Side-chain substitutions in a minibinder against a bacterial response regulator

The target was a bacterial response regulator, or possibly one domain of it.

Target sequence: MTKRILIVEDHADIRKLIRMTLEFEDYDIHEAANADEGLVAVRQLRPDLLLLDVMMPGAMDGLDLCRHVKSDPALGLPQVVLLTARGQSQDIEAGMNAGADAYLLKPFSPLKLIETLENLSAQHGKETP

Starting binder: SIRISEEELKYMFERLWAEFQRYIDGKPYDEREFMRLVDLLLRADNEFQRKFGREFLEMIEAN

A model of the two together, with the target as the first chain:
Amino acid sequence: MTKRILIVEDHADIRKLIRMTLEFEDYDIHEAANADEGLVAVRQLRPDLLLLDVMMPGAMDGLDLCRHVKSDPALGLPQVVLLTARGQSQDIEAGMNAGADAYLLKPFSPLKLIETLENLSAQHGKETP
Amino acid sequence: SIRISEEELKYMFERLWAEFQRYIDGKPYDEREFMRLVDLLLRADNEFQRKFGREFLEMIEAN
């Protein structure tokens, strides 16, 4: 089964780079340019995985969206990878408190992105015997 | 057309990503190397690889 991924990233060029990287793999790829669009997309698509930029302009940021999707089982409880420029312990703790399953520090490489997704898939499989 | 191995493709994509990231961050980037790698991708014998070359070219031209 092809895993459905939603990319929520406001920077169009970064969003395209992420999409190009995922095209090496067999994913059903969808995009949103902000957290509000991301939430609409989560409701409609019920993705398996969310690549979610923390720092986005607007009323809702990436941490807000992460908390929202993790607190409402009707949204499918997707896995969430936070994309963040902030890697200090309090930033990582905030992401974990929001329910994130992993994080990627910006700038990240295509290899690091793929490795992160592969590690999440392996972890998920082990937790679901 | 030219043949690009999987190892070469991974290196090229990582280098193009890194240079483009510097470009969009407003930092100096190696424009000559970037365009050299794009040109190689555009001449690849694989359509997937040529598509990547076109996408990088479009991104740099849009900025």

All structures and binding effects described here were computed rather than measured.

1. The first round made K10R in the starting design, which served as the initial template. Binder Lys10, in helix 1, had no consistent contact with the target. Predicted effect on affinity: essentially none. Arg10 only grazed target Phe24 and Glu25, probably too lightly to matter, and the template was kept.

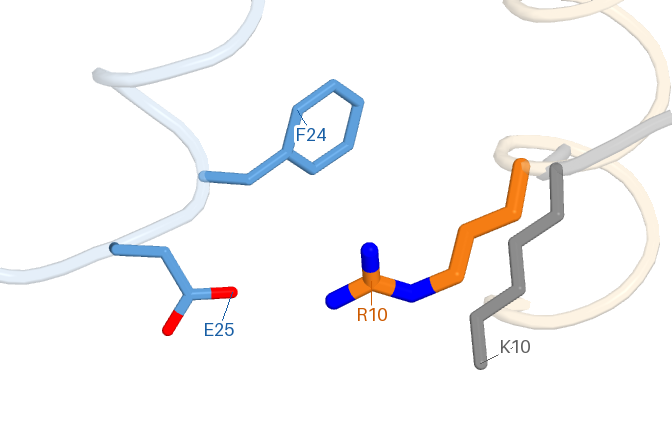
K10R beside target Phe24 and Glu25, with the old side chain in gray, the new one in orange and target residues in blue. These views use one predicted model apiece and draw its polar contacts as dashes; the text counts only contacts that most of the models share.

2. E14K reversed the charge of binder Glu14, which rested against target Pro110 from helix 1. The substitution was notable because it severely impaired predicted binding. The variant could not be placed reliably on the target, suggesting that a long, positive side chain suited this spot poorly.

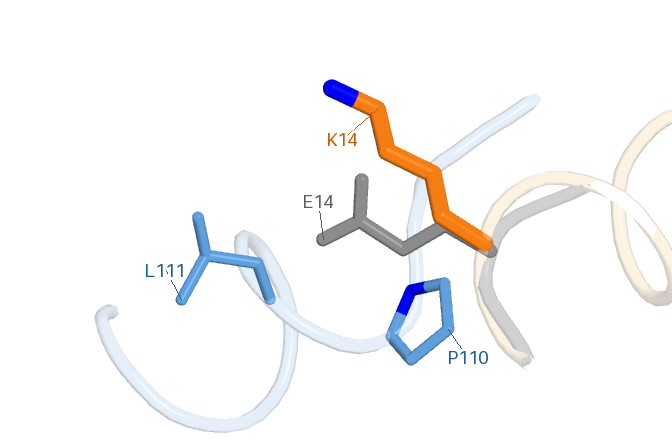
E14K overlaid on the template's pose, near target Pro110 and Leu111.

3. E58G removed the side chain of binder Glu58, in helix 3, which just reached target Lys16. Predicted binding fell far behind the template's, and no dependable complex emerged. So light a contact hardly explained the loss, although glycine may have destabilized the helix as well as removing a charge attraction.

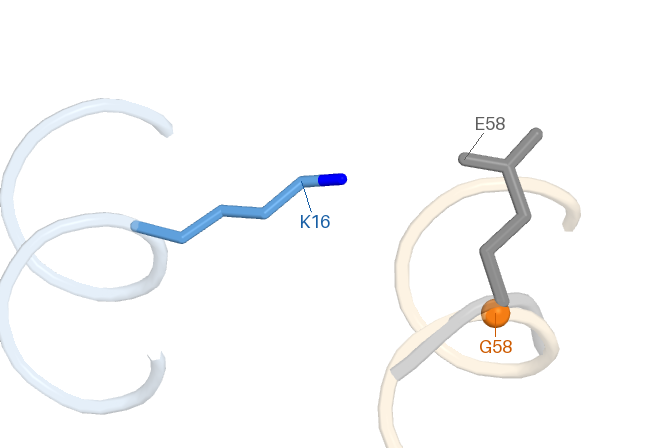
E58G overlaid on the template's pose, near target Lys16.

4. F56Y added a hydroxyl to binder Phe56, a helix 3 residue lying against target Leu17 and Met20. Expected effect on affinity: detrimental. The binding geometry became uncertain, perhaps because a polar group was costly to bury against these nonpolar side chains.

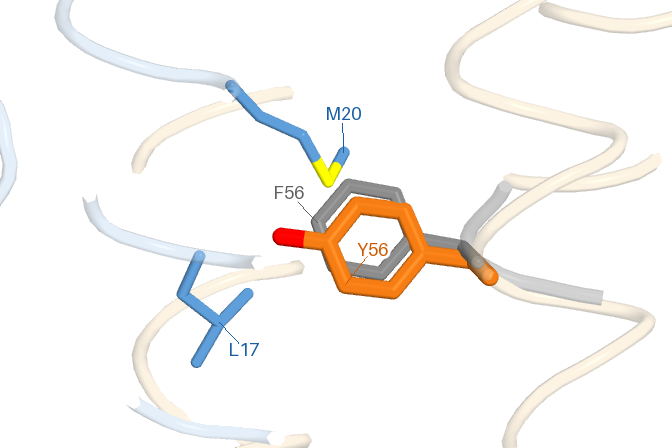
F56Y overlaid on the template's pose, near target Leu17 and Met20.

5. E55M replaced binder Glu55, in helix 3, which touched target Lys16 and Met20 but lay near the like charge of target Glu23. It merited attention because modelled binding weakened sharply, leaving no trustworthy arrangement of the two proteins. Any relief from repulsion was apparently outweighed, possibly by lost attraction to target Lys16.

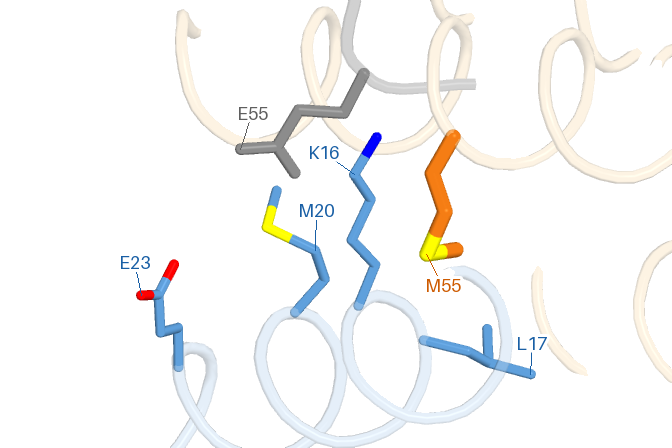
E55M with target Lys16, Leu17, Met20 and Glu23.

6. F56L exchanged the binder ring that met target Leu17 and Met20 for a smaller aliphatic group. The variant trailed the template in predicted binding and had no well-defined placement. Together with round 4, this suggested that the site preferred a side chain both large and wholly nonpolar.

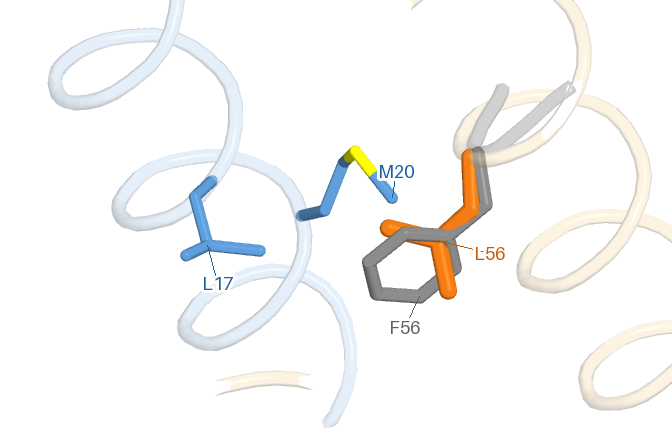
F56L with target Leu17 and Met20.

7. W17L shrank binder Trp17, in helix 1, which contacted target Leu17, Phe108 and Pro110 and hydrogen-bonded to the Phe108 backbone. The computed effect on affinity was detrimental, and the complex could not be modelled with confidence. Leucine presumably gave up the indole's interactions without offering a good fit of its own.

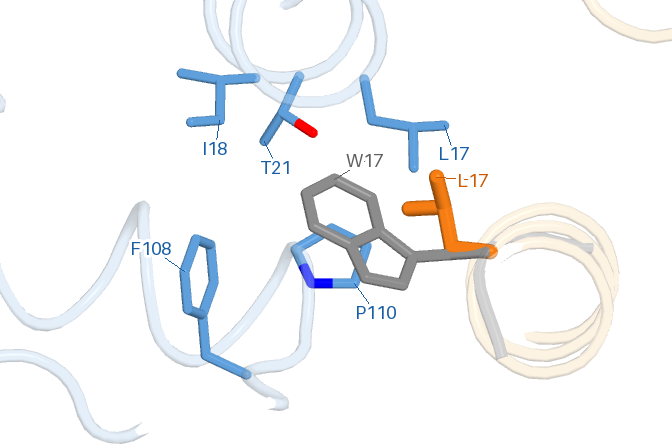
W17L overlaid on the template's pose, near target Leu17, Ile18, Thr21, Phe108 and Pro110.

8. Y23F removed the hydroxyl from binder Tyr23, a helix 1 residue with no lasting target contact. It was worth a look because it improved predicted binding, and the variant became the template. Phe23 made no lasting contact either, and binder Ile24 lost touch with target Asp13, so the contacts did not explain the gain.

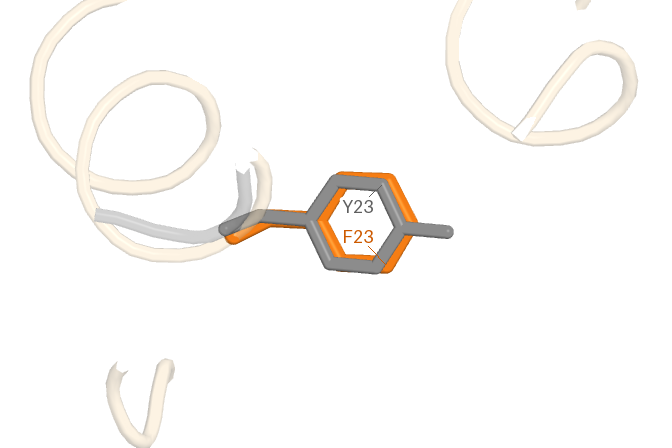
Y23F, with no target residue near enough to be drawn.

9. W17V put a small, beta-branched residue in place of binder Trp17, which in this template touched target Leu17, Ile18, Phe108 and Pro110 and retained its backbone hydrogen bond. Predicted binding surpassed the template's, and the substitution was carried forward. The binder shifted, setting Val17 against target Pro107, Phe108 and Ser109. Binder Leu9 left target Phe24, binder Phe13 left target Met20 and Thr21, and both reached target Leu111. Since leucine had fared poorly, valine's particular shape probably mattered more than simply being smaller than tryptophan.

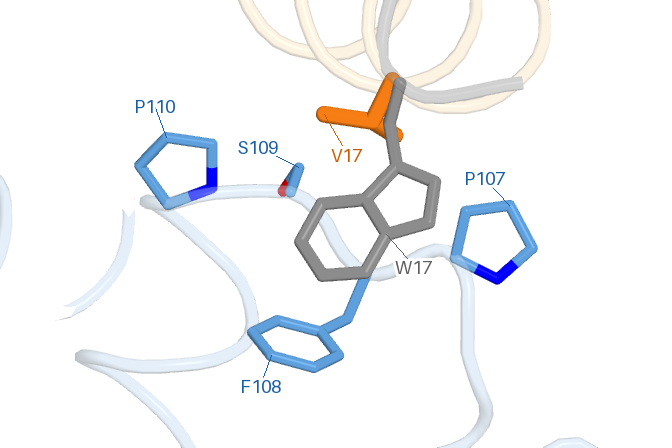
W17V near target Pro107, Phe108, Ser109 and Pro110, with the old binder overlaid on the new pose.

10. K10R was made again, now in a template where binder Lys10 brushed target Leu111. Predicted effect on affinity: strongly beneficial, making this variant the template. Arg10 lay against target Phe24 and formed a salt bridge with target Glu25. The binder moved again, and its Leu9 and Phe13 regained target Phe24, Met20 and Thr21. The contrast with round 1 suggested that arginine's broad, charged tip could exploit this site only with Y23F, W17V or both present.

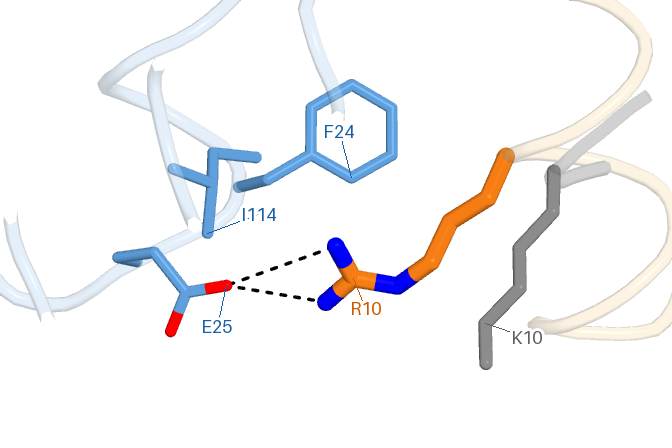
K10R near target Phe24, Glu25 and Ile114, with the old binder overlaid on the new pose.

11. F52Y added a hydroxyl to binder Phe52, which sat against target Met20 and Phe24 from helix 3. The change was instructive because it greatly weakened predicted binding. No reliable bound structure resulted. As at binder position 56, the nonpolar patch seemed to accommodate a hydroxyl poorly.

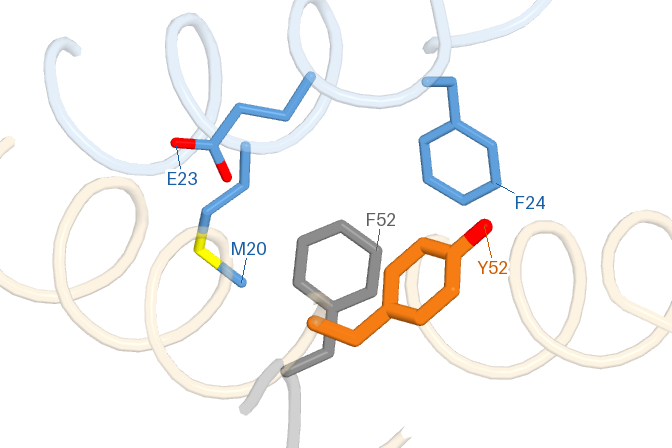
F52Y overlaid on the template's pose, near target Met20, Glu23 and Phe24.

12. E14Q neutralized binder Glu14, which by now touched target Ser109, Pro110 and Leu111 and hydrogen-bonded to Ser109 and the Leu111 backbone. Computed binding resembled that of the template, which was retained. Gln14 preserved both hydrogen bonds. Given the lysine result, accepting hydrogen bonds at this reach appeared more important than carrying a negative charge.

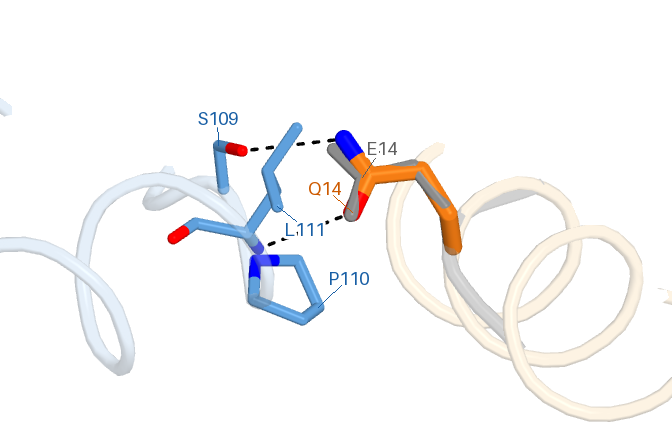
E14Q with target Ser109, Pro110 and Leu111.

13. Q21F replaced binder Gln21, in helix 1, which met target Pro107 and Phe108 and hydrogen-bonded to the latter's backbone. Expected effect on affinity: severely detrimental. Phe21 contacted target Ile14, Lys106 and Pro107, while the displaced binder lost Arg10's hold on target Phe24 and Glu25. The amide's hydrogen bond, which a phenyl ring cannot make, had probably helped to position the helix.

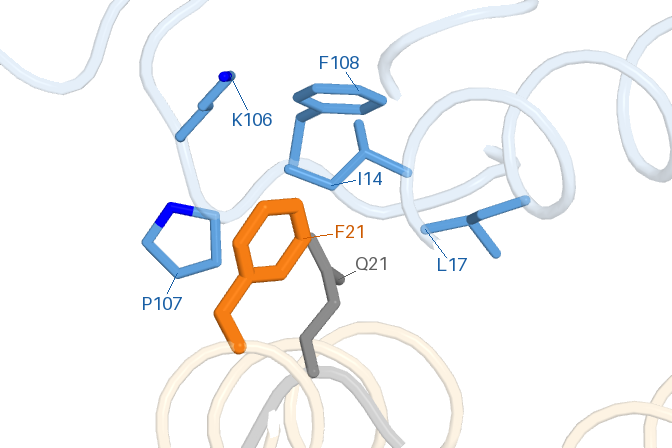
Q21F with target Ile14, Leu17, Lys106, Pro107 and Phe108.

14. V17I added one carbon to binder Val17, now nestled against target Leu17, Phe108 and Pro110. It deserved notice because predicted binding dropped steeply. Ile17 met only target Pro107, and as the binder shifted, its Arg10 traded target Phe24 and Glu25 for a salt bridge with target Glu115. Because tryptophan had fitted an earlier template, a shape mismatch in this arrangement seemed likelier than a simple size limit.

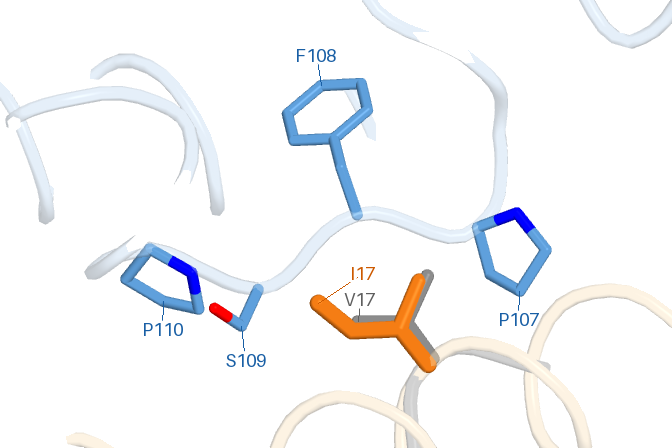
V17I near target Pro107, Phe108, Ser109 and Pro110, with the old binder overlaid on the new pose.

15. F52I replaced the binder ring touching target Met20 and Phe24 with a branched aliphatic group. Modelled binding roughly matched that of the template, which stayed unchanged. Ile52 kept only the contact with target Phe24, but binder Phe48 now reached that residue too, perhaps compensating. With round 11, this implied that nonpolar character counted for more than aromaticity here.

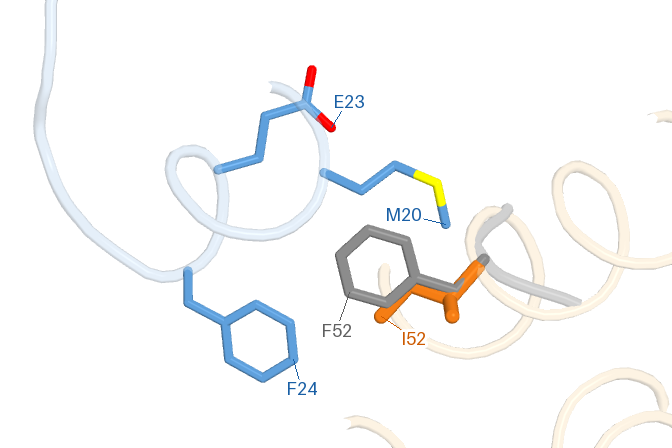
F52I with target Met20, Glu23 and Phe24.

16. K51H altered binder Lys51, in helix 3, the salt-bridge partner of target Glu23. The predicted effect on affinity was strongly detrimental, and the binder's position became uncertain. Histidine, shorter and mostly uncharged at neutral pH, probably could not sustain the pairing.

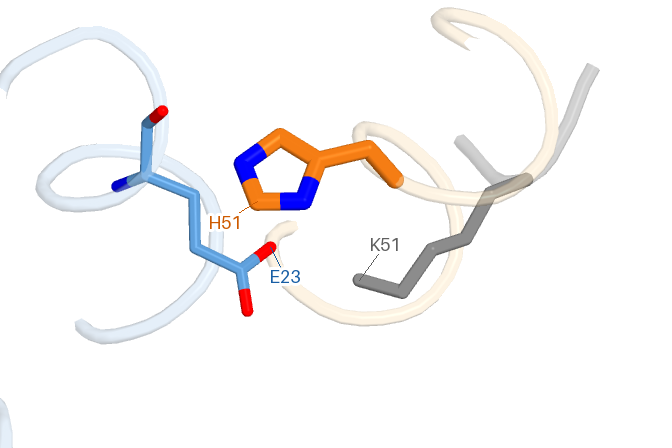
K51H overlaid on the template's pose, near target Glu23.

The best design overall was K10R+W17V+Y23F, the template from round 10 onward. It was predicted to bind far better than the starting design, and its interface was modelled with confidence.

Final binder: SIRISEEELRYMFERLVAEFQRFIDGKPYDEREFMRLVDLLLRADNEFQRKFGREFLEMIEAN

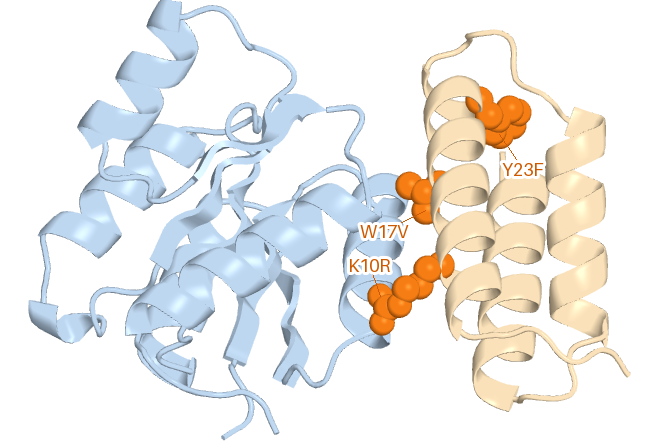
The final complex, with the target in pale blue, the binder in pale orange and the side chains of K10R+W17V+Y23F as orange spheres.

Against this target, the predictions favored a nonpolar center, with binder Leu9, Phe13, Phe20, Phe52, Phe56 and Met59 covering target Leu17, Met20 and Phe24. Of the two positions varied in this group, 56 preferred phenylalanine and 52 also accepted isoleucine. Facing the target's Pro107 to Leu111 segment, the binder did best with valine at 17, glutamate or glutamine at 14, and hydrogen-bonding glutamine at 21.

Around this center, the predictions favored complementary charges, with binder Arg10, Lys51 and Glu58 pairing with target Glu25, Glu23 and Lys16, respectively. Arginine helped only in the template carrying Val17 and the noncontacting Phe23. The binder changes they disfavored were hydroxyls at 52 or 56, leucine at 56, lysine at 14, leucine or isoleucine at 17, phenylalanine at 21, and the charge-removing substitutions tried at 51, 55 and 58.